A nanobody against a Mycoplasmatota cytotoxin

A phenylalanine on one of the target's strands, flanked by helices rich in aromatic side chains, is the landmark of this binding site. The target is a cytotoxin from Mycoplasmatota, or possibly one domain of it, and the binder is a nanobody. All structures and binding effects described here are computed, and none has been measured.

Target sequence: MRYEILFSSRFKKSFTKLQDAEKKIFYEKLSLFIENHKHPSLRSKKIKGSKILFESSINMSIRIIWTYHDENLIIKLDIGHHDILKRL

Starting nanobody: QVQLQESGGGLVQTGGSLRLSCKASGRTFSIKSVAWSRQAPGKQREFVASIVGGISFTYYSGSVKGRFTVSRDNAKETVYLQMNDLKPEDSAVYYCAADTEDRVFQSGTKYKYWGRGTQVTVSS

Co-folded model of the target and the binder:
């Protein structure tokens, strides 16, 4: 199934805080996510205690929070160090 | 409203290069993502490349990756598609498309605004 991907305002604000090297890795992982959001290297998993939120990893410290919206849309909700899970 | 106008198409030999331009006018400040799609006769319109402006991300279909480069010049309100190492299967009408959200549409058909297209023909 092919998905449209939308980037939220919160995601974009958090993205501006990443270093350039982190942004470069994110772009590579985003391309993988677009082609297969279940690709093993993304380590995608449902967030414990949530019915709708998922996390993926771009490296050892940085996480993306995302959700399915309807059958055709994925929304990227936030990005940052794994502490962002505590702010949910 | 946003109007998009493509230019730069034409006839080129296999292995050649072309640069397409997409000039935006109207409420261009509302444009957040831009894409190129193409349609060959008798085929469905397909995604080629996109820019998601809010995160400075570019994405390419597998068939053009490594050969095509999408770029944006905000001062000129123009998006470009540099097409290198062209092949006969690249022959199509190329459309510029734009959206008011930072999105990637994998189908290449759901963008909000569309140009009229420019013909690219690659001879063998």
């Amino acid at each position: 199934m092919r998905y449209e991907i939308l980037f939220s305002s919160r995601f974009k604000k958090s993205f501006t805080k990443l270093q350039d090297a982190e942004k470069k890795i994110f772009y590579e992982k985003l391309s993988l996510f677009i082609e297969n959001h279940k690709h093993p290297s993304l380590r995608s998993k449902k967030i414990k205690g949530s019915k709708i939120l998922f996390e993926s990893s771009i490296n050892m410290s940085i996480r993306i929070i995302w959700t399915y919206h309807d059958e055709n849309l994925i929304i990227k909700l936030d990005i940052g160090h794994h502490d962002i899970l505590k702010r949910l | 409203q946003v109007q998009l106008q493509e230019s730069g198409g034409g006839l080129v030999q296999t292995g050649g290069s072309l640069r397409l331009s997409c000039k935006a006018s109207g409420r261009t400040f509302s444009i957040k993502s831009v894409a190129w799609s193409r349609q060959a006769p008798g085929k469905q319109r397909e995604f080629v490349a996109s820019i998601v402006g809010g995160i400075s991300f570019t994405y390419y279909s597998g068939s053009v990756k490594g050969r095509f480069t999408v770029s944006r010049d905000n001062a000129k309100e123009t998006v470009y598609l540099q097409m290198n190492d062209l092949k006969p299967e690249d022959s199509a009408v190329y459309y510029c498309a734009a959206d008011t959200e930072d999105r990637v549409f994998q189908s290449g058909t759901k963008y909000k605004y569309w140009g009229r297209g420019t013909q690219v023909t690659v001879s063998s």

Residues are numbered sequentially along each chain, with no antibody numbering scheme. The landmark is target F7. The nanobody's CDR3 runs along the strand that carries it, while CDR2 lies against F7 and the helices. Each variant is built on the current lead and compared with it, beginning with the starting design.

1. Swapping D to N at position 102 and R to L at position 103, both in CDR3, gives a far poorer predicted binder. Binder D102 forms a salt bridge with target K12, and binder R103 forms one with target E4. The neutral replacements lose both, although the backbone hydrogen bond to target F7 and the contact with L6 survive. The lost charge pairing is a likely cause.

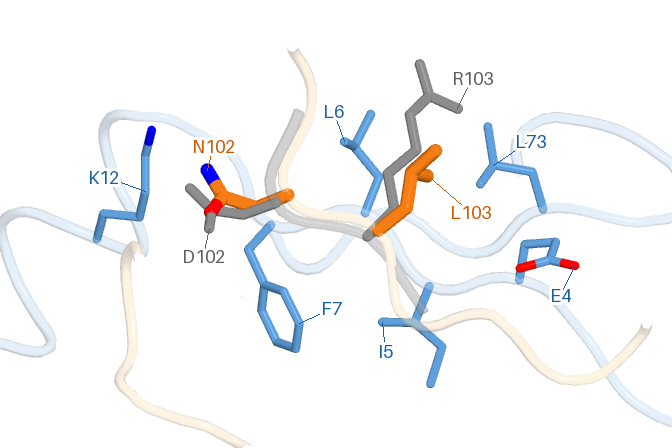
D to N at position 102 and R to L at position 103, with old side chains gray, new ones orange, and target residues including E4 and K12 blue. Here and below, any dashes link polar atoms that lie close in one sampled model; the text counts only contacts that most of the models share.

2. With Y to N at position 59 in CDR2 and V to D at position 104 in CDR3, the variant ranks worse. Both original residues rest against target I34. N59 only grazes it, and D104 leaves it while keeping the backbone hydrogen bond to target I5. Polar groups probably make poor cover for this hydrophobic spot.

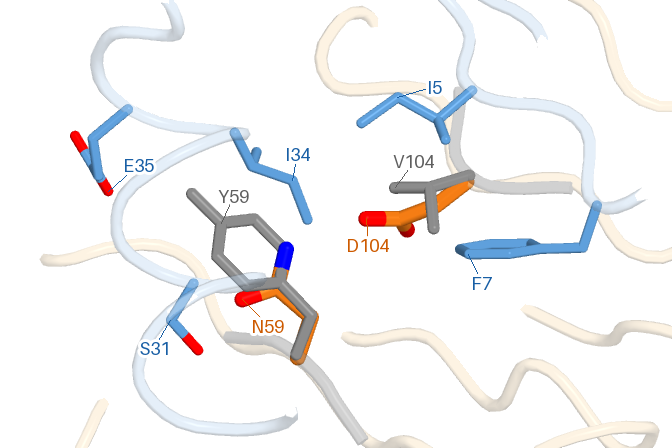
V to D at position 104 and Y to N at position 59, near target I5, S31 and I34.

3. D to T at position 102 is expected to reduce affinity. Threonine keeps the backbone bond to target F7 but offers K12 a neutral hydrogen bond in place of the salt bridge. Binder V52 and I55 also lose contact with target F7 and F11, respectively, so the effect seems to spread into CDR2.

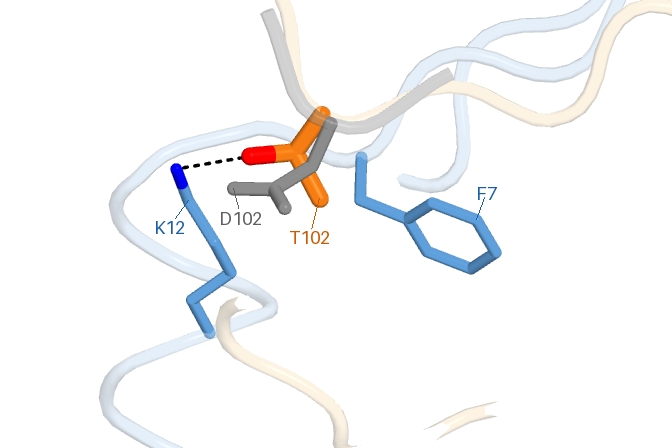
D to T at position 102, beside target F7 and K12.

4. A variant with I to V at position 55 and Y to S at position 59 underperforms badly in silico. Binder I55 sits among target F7, F11, F15 and F26, and the shorter valine no longer reaches F26. Serine gives up the tyrosine's hold on target S31 and I34. Both swaps shrink the CDR2 contact surface, and either could be responsible.

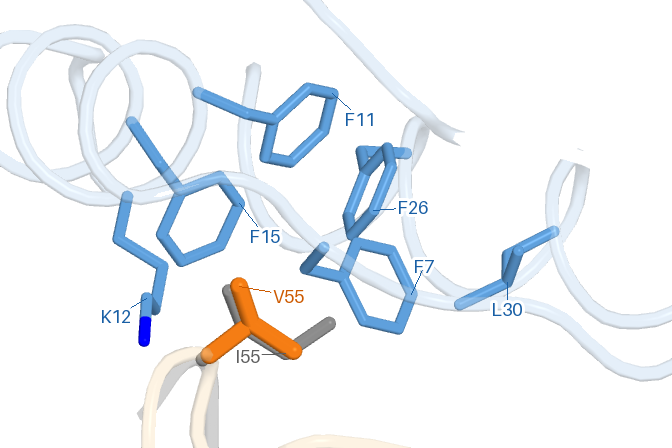
I to V at position 55, among target F7, F11, F15 and F26.

5. K to R at position 110 in CDR3 leaves predicted binding about the same. The lysine only brushes target N72, whereas arginine lies against E4 and L73 and forms a salt bridge with D70. These added contacts bring no evident gain, and the swap is not kept.

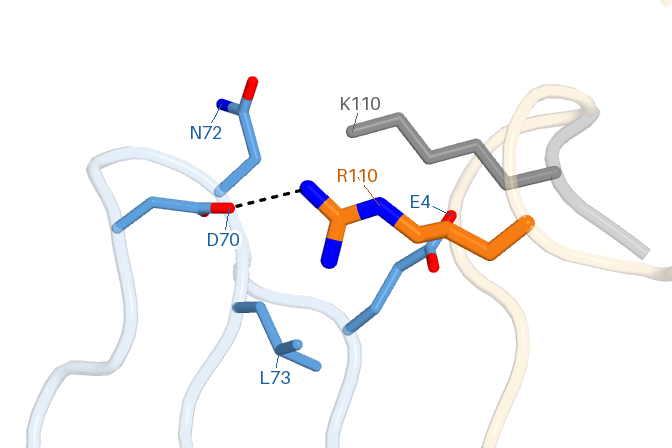
K to R at position 110, near target E4, D70, N72 and L73, with the old binder overlaid on the new pose.

6. On its own, D to N at position 102 ranks worse. Asparagine has nearly the shape of aspartate and preserves the contacts with target F7, but it loses K12, which points to the value of the negative charge. The drop is smaller than in variant 1, suggesting that the swap at position 103 also did harm there.

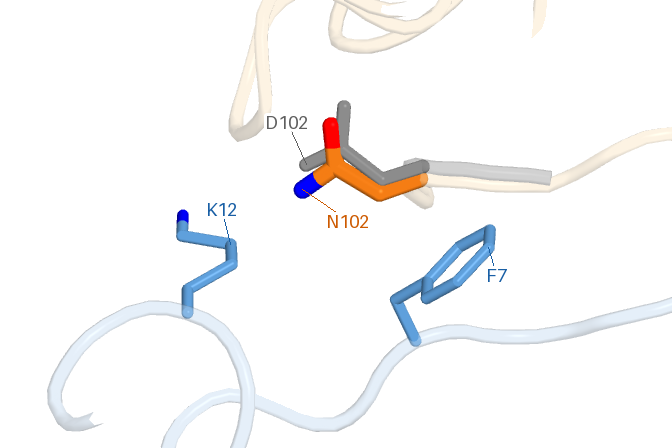
D to N at position 102, beside target F7 and K12.

7. Combining F to S at position 29 in CDR1 with Q to T at position 106 in CDR3 makes little difference in silico. Neither residue at position 29 engages the target consistently. Binder Q106 touches target R2 and I34 and hydrogen-bonds to the backbone of Y3 and I34, while threonine only skims them. The glutamine's bonds appear dispensable, and the lead stays as it is.

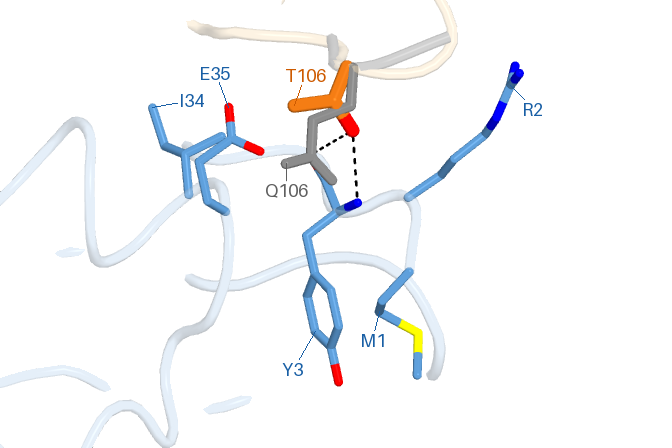
Q to T at position 106, near target R2, Y3 and I34.

8. The variant carrying F to S at position 57 and Y to E at position 59 is predicted to bind worse. Binder F57 covers target Y27, L30 and I34, but serine retains only Y27. E59 reaches L30 and I34 and hydrogen-bonds to S31, yet a carboxylate is probably a poor substitute for aromatic rings on this largely nonpolar helix face.

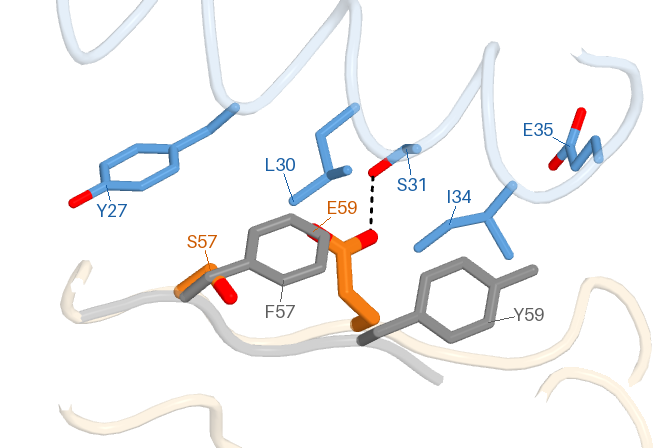
Y to E at position 59 and F to S at position 57, against target Y27, L30, S31 and I34.

9. D to E at position 102 ranks far worse. The salt bridge with target K12 remains, but the backbone hydrogen bond and side-chain contact with F7 disappear, and binder V52 also comes off F7. Charge alone is evidently insufficient. The extra methylene may prevent the residue from pairing with the lysine and the strand at once.

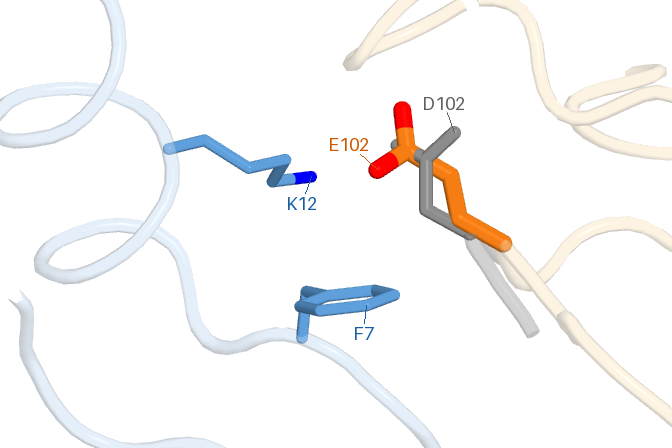
D to E at position 102, beside target F7 and K12.

10. Together, Y to E at position 59 and E to G at position 101 are expected to reduce affinity sharply. E59 now forms a salt bridge with target R2, leaving S31 and I34, and binder Q106 loses I34 too. In CDR3, glycine gives up most of the glutamate's contact with target L6 and may loosen the loop. The two effects cannot be separated.

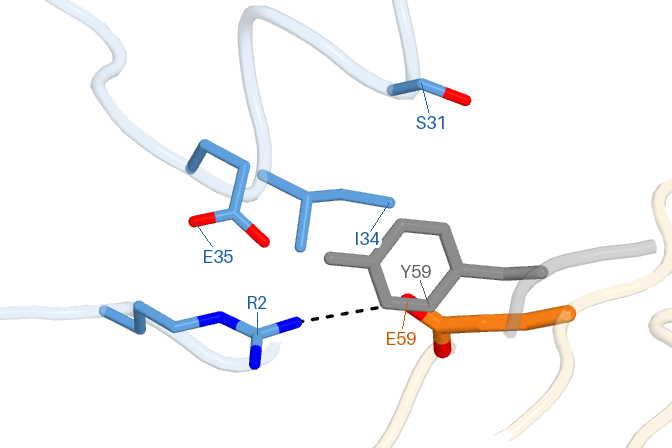
Y to E at position 59, with target R2, S31 and I34.

11. Y to H at position 59 with F to V at position 105 ranks about level with the current lead and is not adopted. Histidine keeps a ring against target I34, though it loses S31. In CDR3, valine touches target E4 as the phenylalanine does, hinting that position 105 has no need of a large aromatic group.

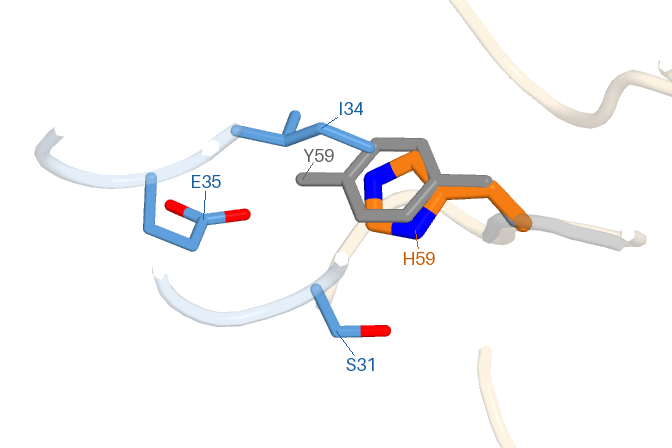
Y to H at position 59, near target S31, I34 and E35.

12. F to S at position 105 outperforms the current lead in silico. Where the ring merely rests against target E4, the serine hydroxyl hydrogen-bonds to it. Binder S107 gains a hydrogen bond to E4 as well, and K110 moves against it, while E101 slips off target L6. A small donor plausibly suits the carboxylate better and makes room for its neighbors. This variant becomes the current lead.

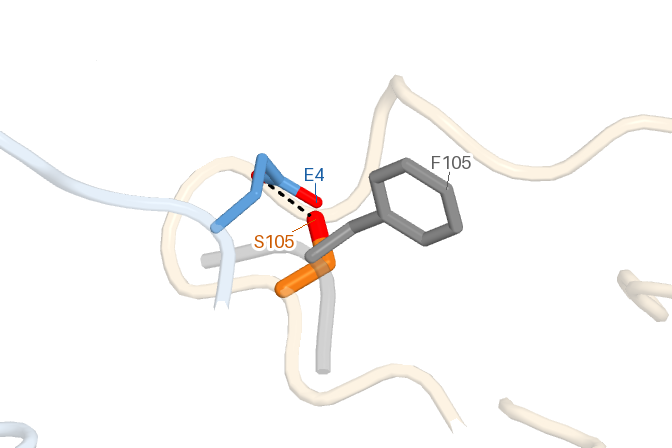
F to S at position 105, beside target E4.

13. Swapping Q to E at position 106 and K to R at position 110 yields a better predicted binder. E106 trades the glutamine's contacts with target I34 for a salt bridge with R2. R110 forms salt bridges with target E4 and D70 and lies against L73. Binder T109 adds a hydrogen bond to E4, while R103 loses its bridge to it. The arginine made little difference in variant 5, but S105 was absent then, so neither swap can take sole credit. Both join S105 in the current lead.

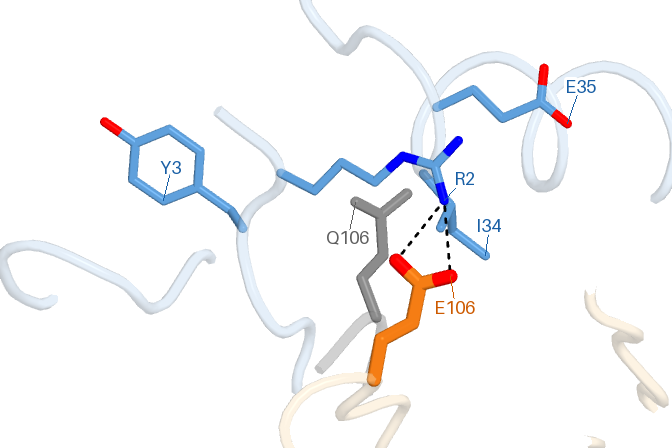
Q to E at position 106, near target R2, Y3 and I34.

14. With S to G at position 56 and D to T at position 102, the design underperforms in silico. Glycine loses the backbone hydrogen bond that binder S56 makes with target Y27. Threonine again replaces the salt bridge to target K12 with a hydrogen bond. That swap ranked worse alone in variant 3, so the glycine's share is uncertain.

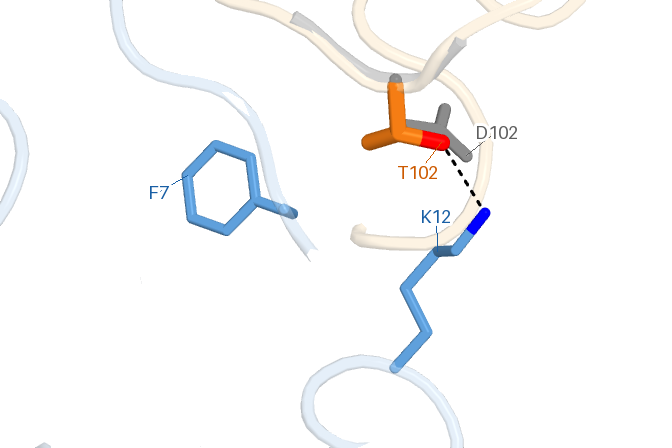
D to T at position 102, beside target F7 and K12.

15. V to F at position 52 in CDR2 is predicted to bind far worse. Valine sits against target F7, but the larger ring finds no lasting contact with the target, and binder I55 loses F11. The space probably fits only a compact side chain, so added bulk disturbs the loop.

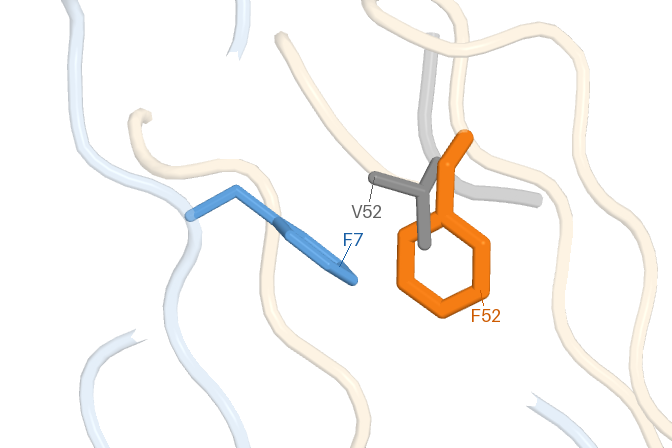
V to F at position 52, near target F7.

16. Pairing G to A at position 54 in CDR2 with D to T at position 102 ranks far worse. Alanine presses against target K12, which glycine only grazes, and threonine again forfeits the salt bridge to that lysine. The fall exceeds those in variants 3 and 14, which also carry T102. The added methyl may therefore crowd K12 or strain the loop, though it is never tested alone.

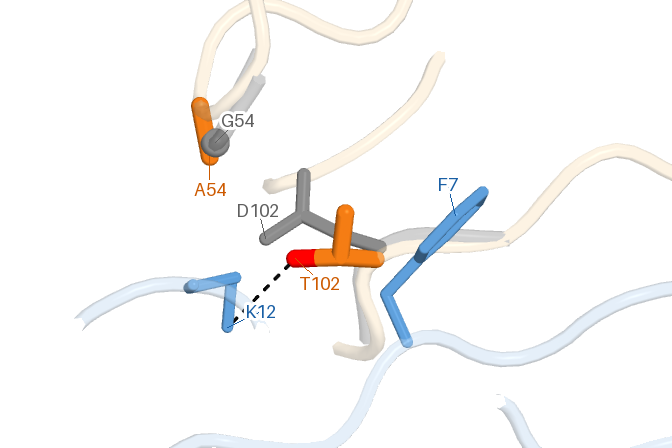
D to T at position 102 and G to A at position 54, around target F7 and K12.

17. I to F at position 55 with E to Q at position 106 gives a much poorer predicted binder. F55 touches target K12 but misses F26, and binder V52 and S56 lose their contacts with target F7 and Y27. Q106 regains target I34 but has only a hydrogen bond to R2 in place of the salt bridge. Poor fit of the ring and lost charge may both contribute.

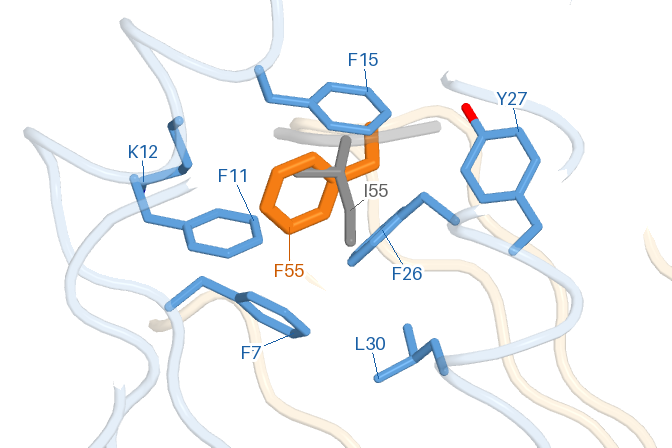
I to F at position 55, among target F7, F11, K12, F15 and F26.

18. Y to F at position 59 is expected to reduce affinity. Phenylalanine lies against target S31 and I34 just as tyrosine does, so the contacts do not explain the result. Tyrosine hydrogen-bonds to target E35 in several other variants, but that bond is absent from the current lead.

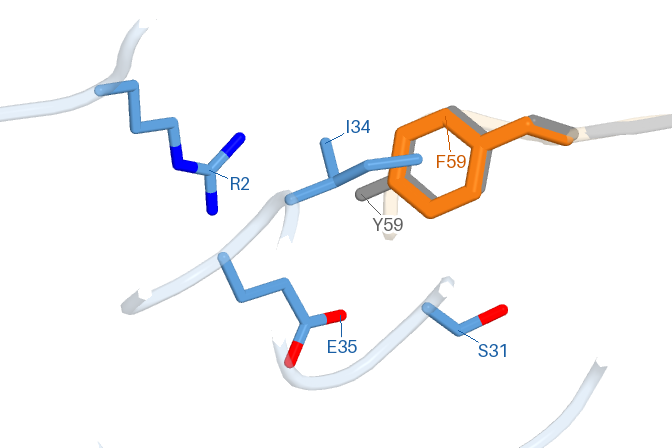
Y to F at position 59, near target S31, I34 and E35.

19. D to S at position 102 ranks worse. Serine keeps the backbone bond to target F7 and hydrogen-bonds to K12, but cannot form a salt bridge. Binder I55 and S56 also lose contacts with target F26 and Y27, respectively. As with threonine, a hydroxyl seems unable to stand in for the carboxylate.

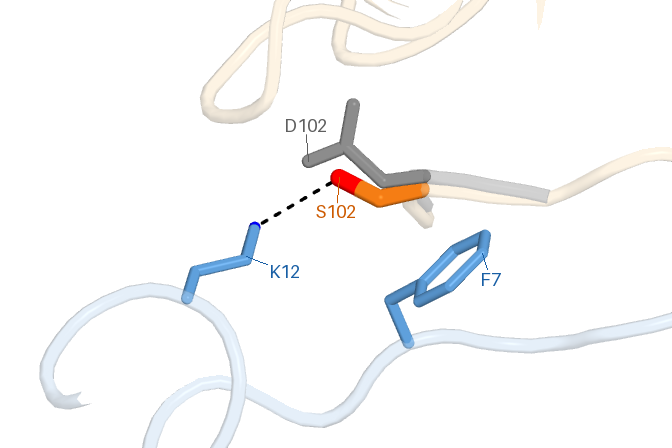
D to S at position 102, beside target F7 and K12.

The best design is variant 13, which carries F to S at position 105, Q to E at position 106 and K to R at position 110. It ranks better than the start, and its interface is modelled with confidence.

Final nanobody: QVQLQESGGGLVQTGGSLRLSCKASGRTFSIKSVAWSRQAPGKQREFVASIVGGISFTYYSGSVKGRFTVSRDNAKETVYLQMNDLKPEDSAVYYCAADTEDRVSESGTRYKYWGRGTQVTVSS

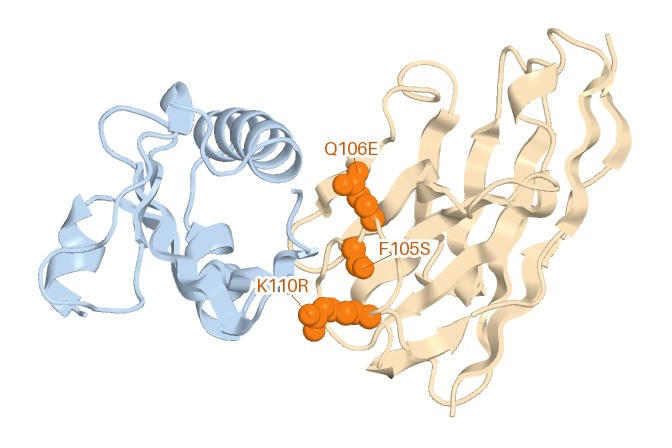
The final complex, with the target pale blue, the binder pale orange and the side chains that differ from the start as orange spheres.

The predictions favor a binder whose CDR3 pairs with the target strand through the backbone at positions 102 and 104. Position 102 wants aspartate, which combines the bond to target F7 with a salt bridge to K12. Neutral residues there lose the bridge, and glutamate loses the strand bond. Near the target's charged R2, E4 and D70, the models prefer a small hydrogen-bond donor at binder position 105, with glutamate at 106 and arginine at 110 as a pair.

Against the target's aromatic cluster and the helix face at L30 and I34, the predictions favor keeping binder V52, I55, F57, Y59 and V104, although the evidence for I55, F57 and V104 comes from paired swaps. Histidine may be tolerated at position 59. They argue against extra bulk at position 52 and probably 54, against resizing the side chain at 55, and against small polar or acidic replacements facing target I34.